# Editing a nanobody against a Mycobacteriales carrier domain-containing protein

The target is a carrier domain-containing protein from Mycobacteriales.

Target sequence: MPHPADDTLTHAVADLVAQATDGIIDVSSTETAGTSFADAGMTSLSFLRLVDALEIRYGIEIDLEHDIGSMRTVALIVEYLRAQGLP

Starting nanobody: DVQLVESGGGLVQPGGSLRLSCAASGFTFSNWDMSWFRQAPGKEREFIGAISYSGSSTYYAVSEKGRFTISRDNSKNTLYLQMNSLRPEDTAVYYCAAGLLTSDIDREGSWLYWGQGTLVTVSS

Modelled complex:
């Protein structure tokens, strides 16, 4: 597959992060997609807004009891969404 | 079912030491950041400190720095709090909690799952 086949999904997830944090966190490049949300200043409220936005945008149910480890960075979320069958 | 169960509380004299444990089940413990809080009679729950999912980072309330040490053993699904130089004002119910490290980790509402607590009494 040609690199980077997932730039569109990465940018879409990064946009949701920016929306959930009211523009405070901008991790929009492939080089910043591995930045921990905690290190970038994510609050618990913004994190829950992000989870809600992901569920709405992609029509999925995120089970935090089992999936929270996939929610720490944009890159991890992208991998998670792909495992759900999303482009 | 997520379950967090604290143990190791009891009566201890001022200046003494105590180690609390928090046994976790029902989730993948090594994926979760963990914290300790306490609640003295008539007061709100107070943040003590937190530890990252791997154990690589720890955070402490300024007031507790130097006396308390948080650690975890992911192979035993257990969180620990080592308390030294105990004072009567440390008398409280101690709670462990699970969630994510965030910029607002010192807020009770930032944590998703809670234990039922273990009582520590520091008294002569």
């Amino acid at each position: 597959m040609p690199h980077p086949a997932d730039d569109t999904l990465t940018h879409a997830v990064a946009d949701l992060v920016a929306q959930a944090t009211d523009g405070i966190i901008d991790v929009s490049s492939t080089e910043t997609a591995g930045t921990s949300f905690a290190d970038a200043g994510m609050t618990s409220l913004s994190f829950l807004r992000l989870v809600d936005a992901l569920e709405i945008r992609y029509g999925i149910e995120i089970d935090l009891e089992h999936d929270i480890g996939s929610m720490r960075t944009v890159a991890l979320i992208v991998e998670y969404l792909r495992a759900q069958g999303l482009p | 079912d997520v379950q967090l169960v604290e143990s190791g509380g009891g009566l201890v004299q001022p200046g003494g030491s105590l180690r609390l444990s928090c046994a976790a089940s029902g989730f993948t413990f090594s994926n979760w950041d963990m914290s300790w809080f306490r609640q003295a009679p008539g007061k709100e729950r107070e943040f003590i400190g937190a530890i990252s999912y791997s154990g690589s980072s720890t955070y402490y309330a300024v007031s507790e720095k130097g006396r308390f040490t948080i650690s975890r053993d992911n192979s035993k699904n257990t969180l620990y709090l080592q308390m030294n130089s105990l004072r009567p004002e440390d008398t409280a119910v101690y709670y462990c909690a699970a969630g994510l490290l965030t910029s607002d980790i010192d807020r009770e509402g930032s944590w998703l799952y809670w234990g039922q607590g273990t009582l520590v009494t520091v008294s002569s």

Every structure and effect described here comes from comparing computed models of the complex, and none is measured.

## The loops around target R72 and I68

The first mutant carries D33K in CDR1 (numbering is sequential along each chain), where the binder's D33 forms a salt bridge with target R72. Computed binding goes down sharply from the starting design, and no reliable pose emerges. The likely reason is that lysine replaces an attraction with two positive charges facing each other.

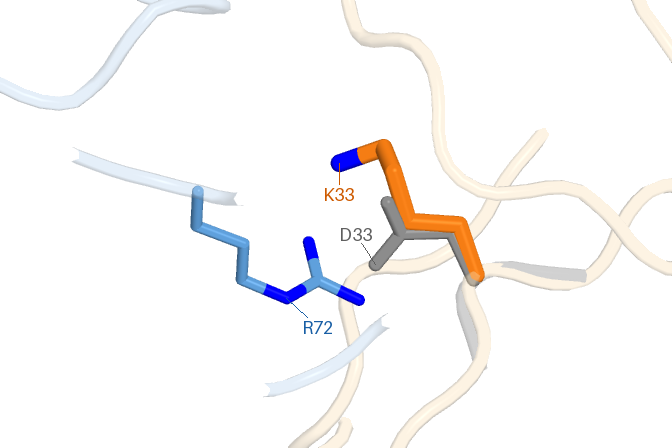
D33K laid onto the earlier pose near target R72, with the old side chain gray, the new one orange and the target's residues blue. The close-ups each come from a single predicted structure, whose polar contacts are dashed; the description keeps to bonds found in a majority of the models.

G99A adds a methyl group to a CDR3 glycine that only grazes target I68. The result is a large predicted loss, and the starting design remains the incumbent. The mutant cannot be placed with confidence; perhaps the loop needs glycine's small size or unusual backbone freedom.

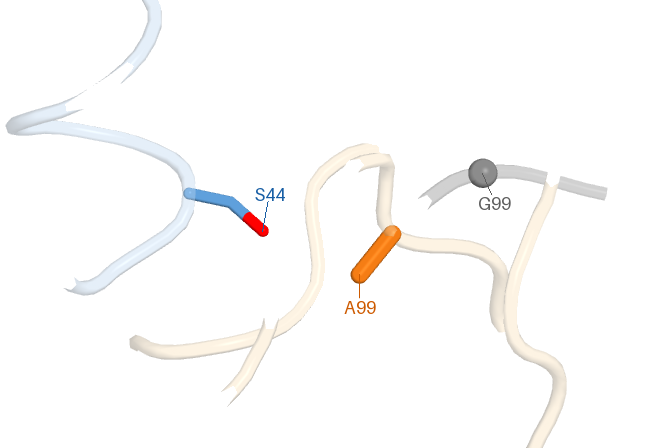
G99A, shown with target S44.

In CDR2, Y53I replaces a ring that rests against target R72. Computed binding holds about level, and the edit is not kept. Isoleucine hardly reaches R72, while binder T102 trades its packing against target S44 for a hydrogen bond. Either the ring contributes little or that shift compensates.

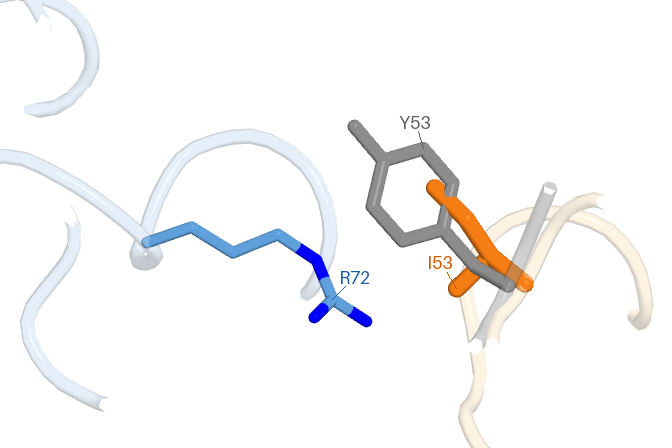
Y53I beside target R72.

W32F changes a CDR1 tryptophan that lies against target L64, E65 and I68 and hydrogen-bonds to the E65 backbone. The modelled interaction gets stronger, making this mutant the incumbent. Phenylalanine keeps the packing on E65 and I68 but gives up L64 and the hydrogen bond. The contacts alone do not explain the gain, though the smaller ring may sit more comfortably.

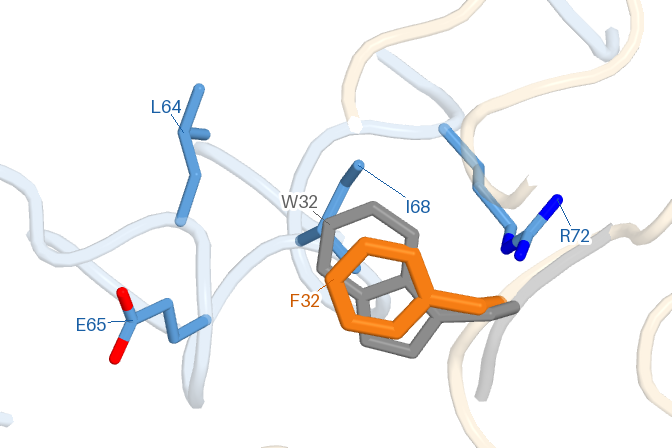
W32F among target L64, E65, I68 and R72.

## The contacts with target E65 and S44

F27Y+Y53A+G109N edits all three binder loops: F27 leans on target E65, Y53 on target R72, and G109 brushes target S44. Together the edits are predicted to diminish binding. Y27 and N109 keep similar contacts, but A53 scarcely meets R72, and binder S110 loses its hydrogen bond to S44. Either loss could contribute, and no single edit can be blamed.

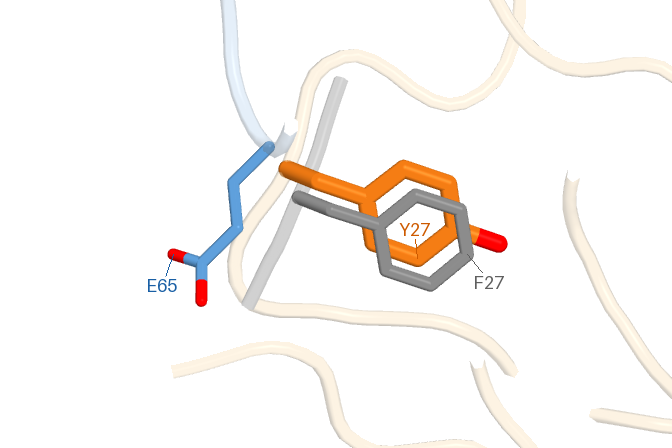
F27Y next to target E65.

The mutant F27P+F32L+S110T replaces both CDR1 rings that touch target E65, with F32 also reaching I68, and the CDR3 serine bonded to target S44. The modelled interaction gets much weaker, leaving no dependable pose to inspect. Proline may distort CDR1, leucine may fill the ring's space poorly, or threonine may crowd S44.

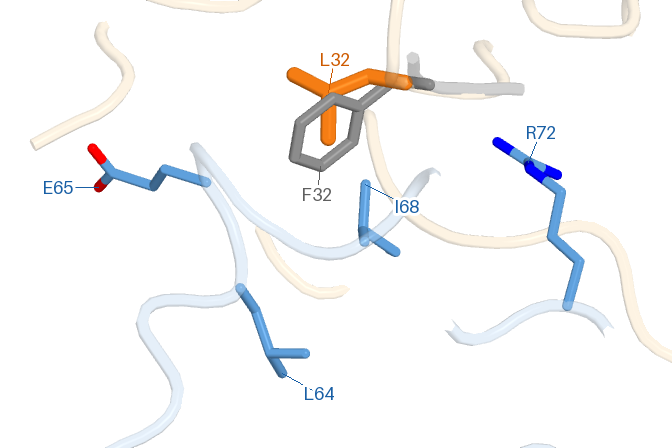
F32L with target L64, E65, I68 and R72.

In F32W+R107E+S110G, the outgoing F32 contacts target E65 and I68, while in CDR3, R107 skims target S44 and S110 hydrogen-bonds to it. Computed binding goes down. W32 touches the same pair, E107 has no lasting contact, and G110 bonds to S44 through its backbone. Undoing W32F plausibly contributes, although the other edits may too.

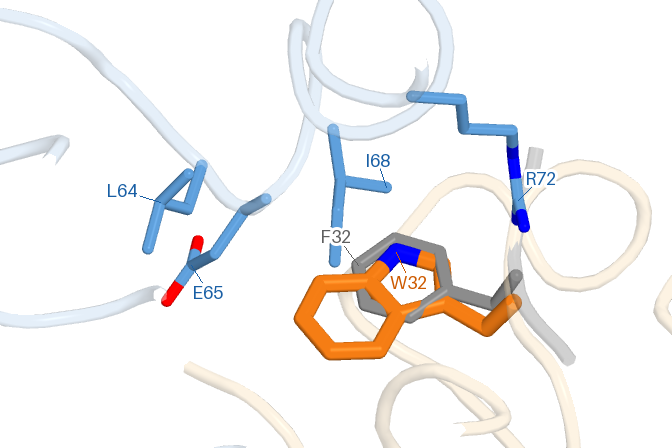
F32W, drawn with target L64, E65, I68 and R72.

N31S+S54D pairs edits in CDR1 and CDR2. Binder N31 sits against target G69, hydrogen-bonds to the backbone of target H66, and uses its own backbone to bond with target R72; binder S54 has no stable partner. This mutant brings a predicted gain and becomes the incumbent. S31 retains only the bond to R72, and D54 makes no steady contact, so the contacts do not account for the result. Longer-range attraction between the aspartate and R72 is conceivable, but neither edit is tested alone.

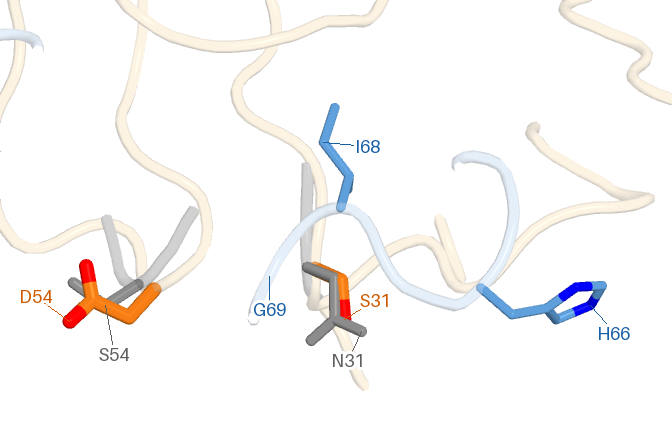
N31S+S54D, with target H66, I68 and G69.

F32W+S103A+S110G alters the ring on target E65 and I68 along with two CDR3 serines. S103 hydrogen-bonds to the backbones of target G41 and M42, and S110 to target S44. A predicted loss follows. W32 regains target L64 and the bond to the E65 backbone. A103 keeps its packing on G41 and a backbone bond with M42 but loses the side-chain bonds, and G110 holds S44 by its backbone. The missing hydroxyls and the larger ring could each carry a cost.

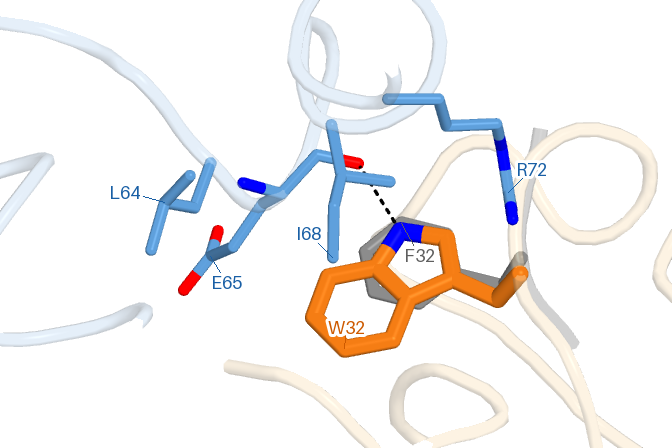
F32W amid target L64, E65, I68 and R72.

## CDR3 and the target surface from F37 to L48

S110G alone removes the binder side chain that hydrogen-bonds to target S44. The modelled interaction gets weaker. Glycine's backbone supplies a bond instead, but in this setting it seems a poorer substitute, possibly because the loop becomes more flexible.

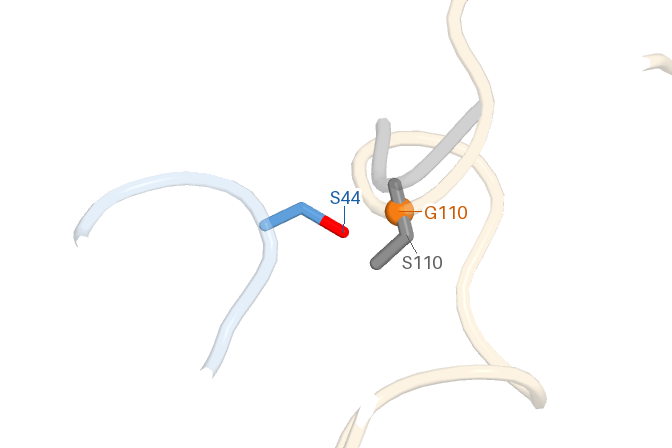
S110G beside target S44.

T102L+S110G+L112F combines that edit with two more in CDR3. Beforehand, T102 lies against target T43 and S44, S110 bonds to S44, and L112 makes only glancing contact with target L48, L64 and I68. The combination is predicted to boost binding, and all three edits enter the incumbent.

L102 now spreads across target F37, A38, M42, T43, S44 and F47, while F112 settles against target S44, F47, L48 and I68. G110 makes its backbone bond, and binder D104 adds packing on S44. Fuller burial of this largely hydrophobic surface probably explains the gain, though the credit cannot be divided. Since S110G alone is a predicted loss, it may simply be tolerated here.

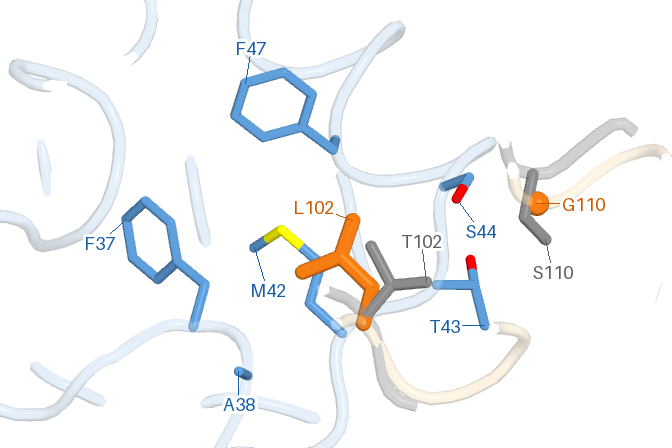
T102L+S110G with target F37, A38, M42, T43, S44 and F47.

## CDR1 along target E65

F27E+F32R puts charges in place of the two binder rings on target E65, one of which, F32, also meets I68. Computed binding falls steeply. The nanobody adopts a different pose in which neither new residue holds a contact. Although arginine could in principle pair with E65, this patch appears to favor nonpolar packing.

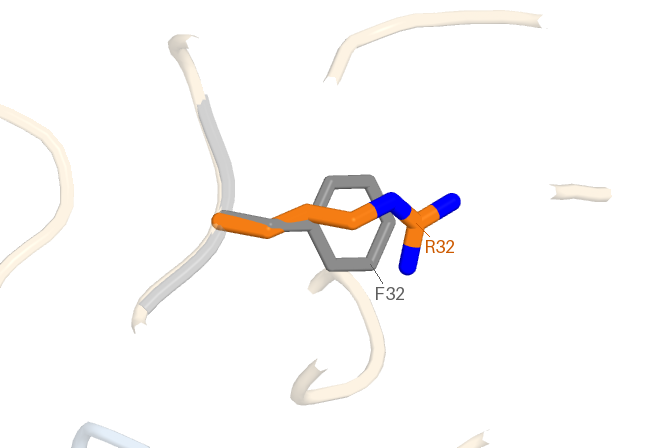
F32R, with the old binder laid onto the new pose and no target residue close enough to draw.

T28Q changes a binder residue whose backbone hydrogen-bonds to the backbone of target E65. Predicted binding is essentially unchanged, so the incumbent keeps threonine. Glutamine makes the same bond, which presumably depends little on the side chain.

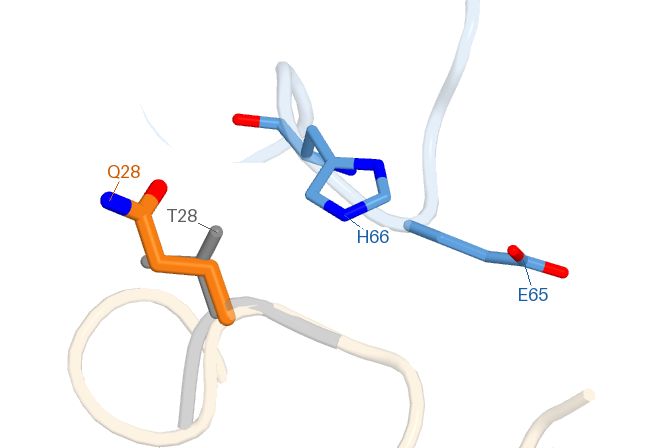
T28Q near target E65 and H66.

## Across the interface, from target G41 to R72

F27V+L100E+S103K affects three binder contacts: F27 on target E65, CDR3's L100 on target F47 and I68, and S103 on the backbones of target G41 and M42. The predicted loss is large, with no trustworthy pose. Glutamate would put a charge against hydrophobic residues, lysine is too long to copy serine's bonds, and valine lacks the ring. Any of these could be responsible.

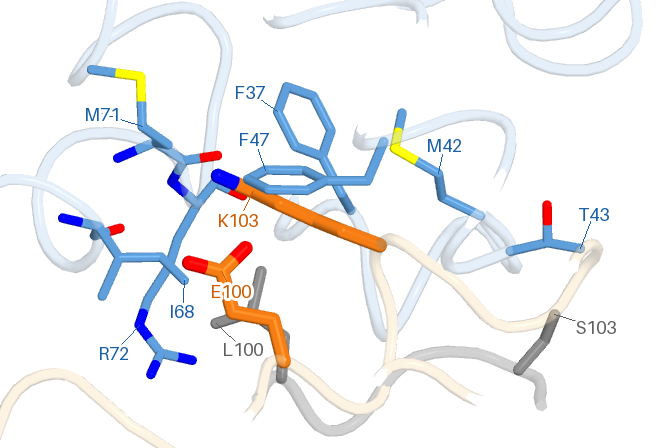
L100E+S103K laid onto the earlier pose, with target F37, M42, T43, F47, I68, M71 and R72.

F32S+S103A removes the binder ring facing target E65 and I68 and the hydroxyl bonded to target G41 and M42. The modelled interaction becomes far weaker. In the altered pose, S32 has no consistent partner and A103 only brushes target A38. Weakening two separate anchors at once may let the nanobody slip.

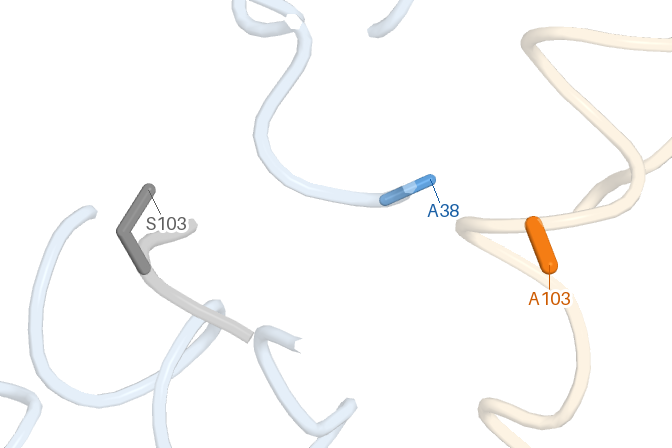
S103A near target A38, with the old binder laid onto the new pose.

Y53F takes the hydroxyl off the CDR2 ring that rests on target R72. Computed binding stays about the same, and the incumbent stands. Phenylalanine preserves the packing, suggesting that the hydroxyl is dispensable.

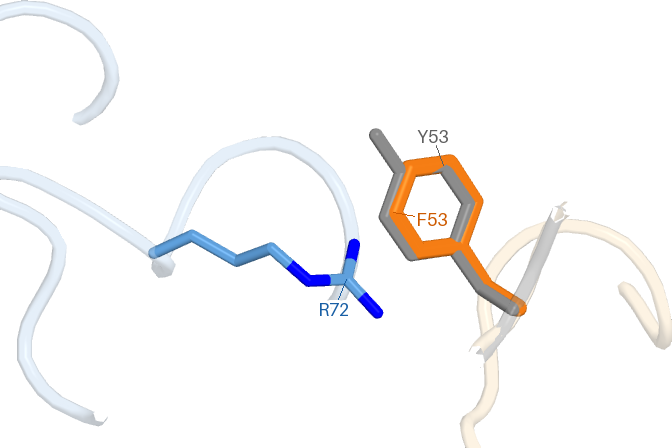
Y53F beside target R72.

## The whole interface

The best design carries N31S+W32F+S54D+T102L+S110G+L112F. Its interface is modelled with confidence, and its predicted binding is far stronger than that of the starting nanobody.

Final sequence: DVQLVESGGGLVQPGGSLRLSCAASGFTFSSFDMSWFRQAPGKEREFIGAISYDGSSTYYAVSEKGRFTISRDNSKNTLYLQMNSLRPEDTAVYYCAAGLLLSDIDREGGWFYWGQGTLVTVSS

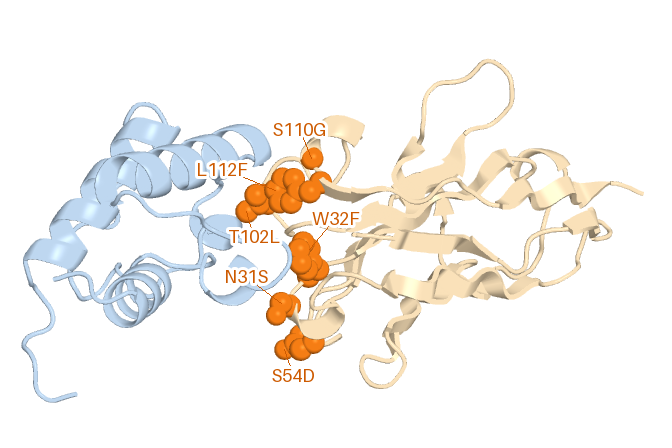
The final complex, with the target pale blue, the binder pale orange and the side chains that differ from the start as orange spheres.

The predictions favor a binder that covers the target's hydrophobic surface around F37, F47, L48 and I68 with substantial nonpolar side chains, here L100, L102 and F112 of CDR3. In CDR1, they favor rings at 27 and 32 against target E65. Phenylalanine is preferred to tryptophan at 32, whereas the evidence at 27 comes only from combined edits.

Polar contacts surround this packing. The models favor an acidic residue at binder position 33 opposite target R72, and a small hydrogen-bonding serine at 103 against the backbones of target G41 and M42. Binder D104, never edited, bonds to target S44. Binder positions 28 and 53 tolerate some variation, while S31 and D54 are supported only as a pair.

The predictions argue against a positive charge at binder position 33, added bulk at G99, and S110G on its own. Charged or small polar replacements at binder positions 27, 32 and 100 also look best avoided, since every combination containing one shows a large predicted loss.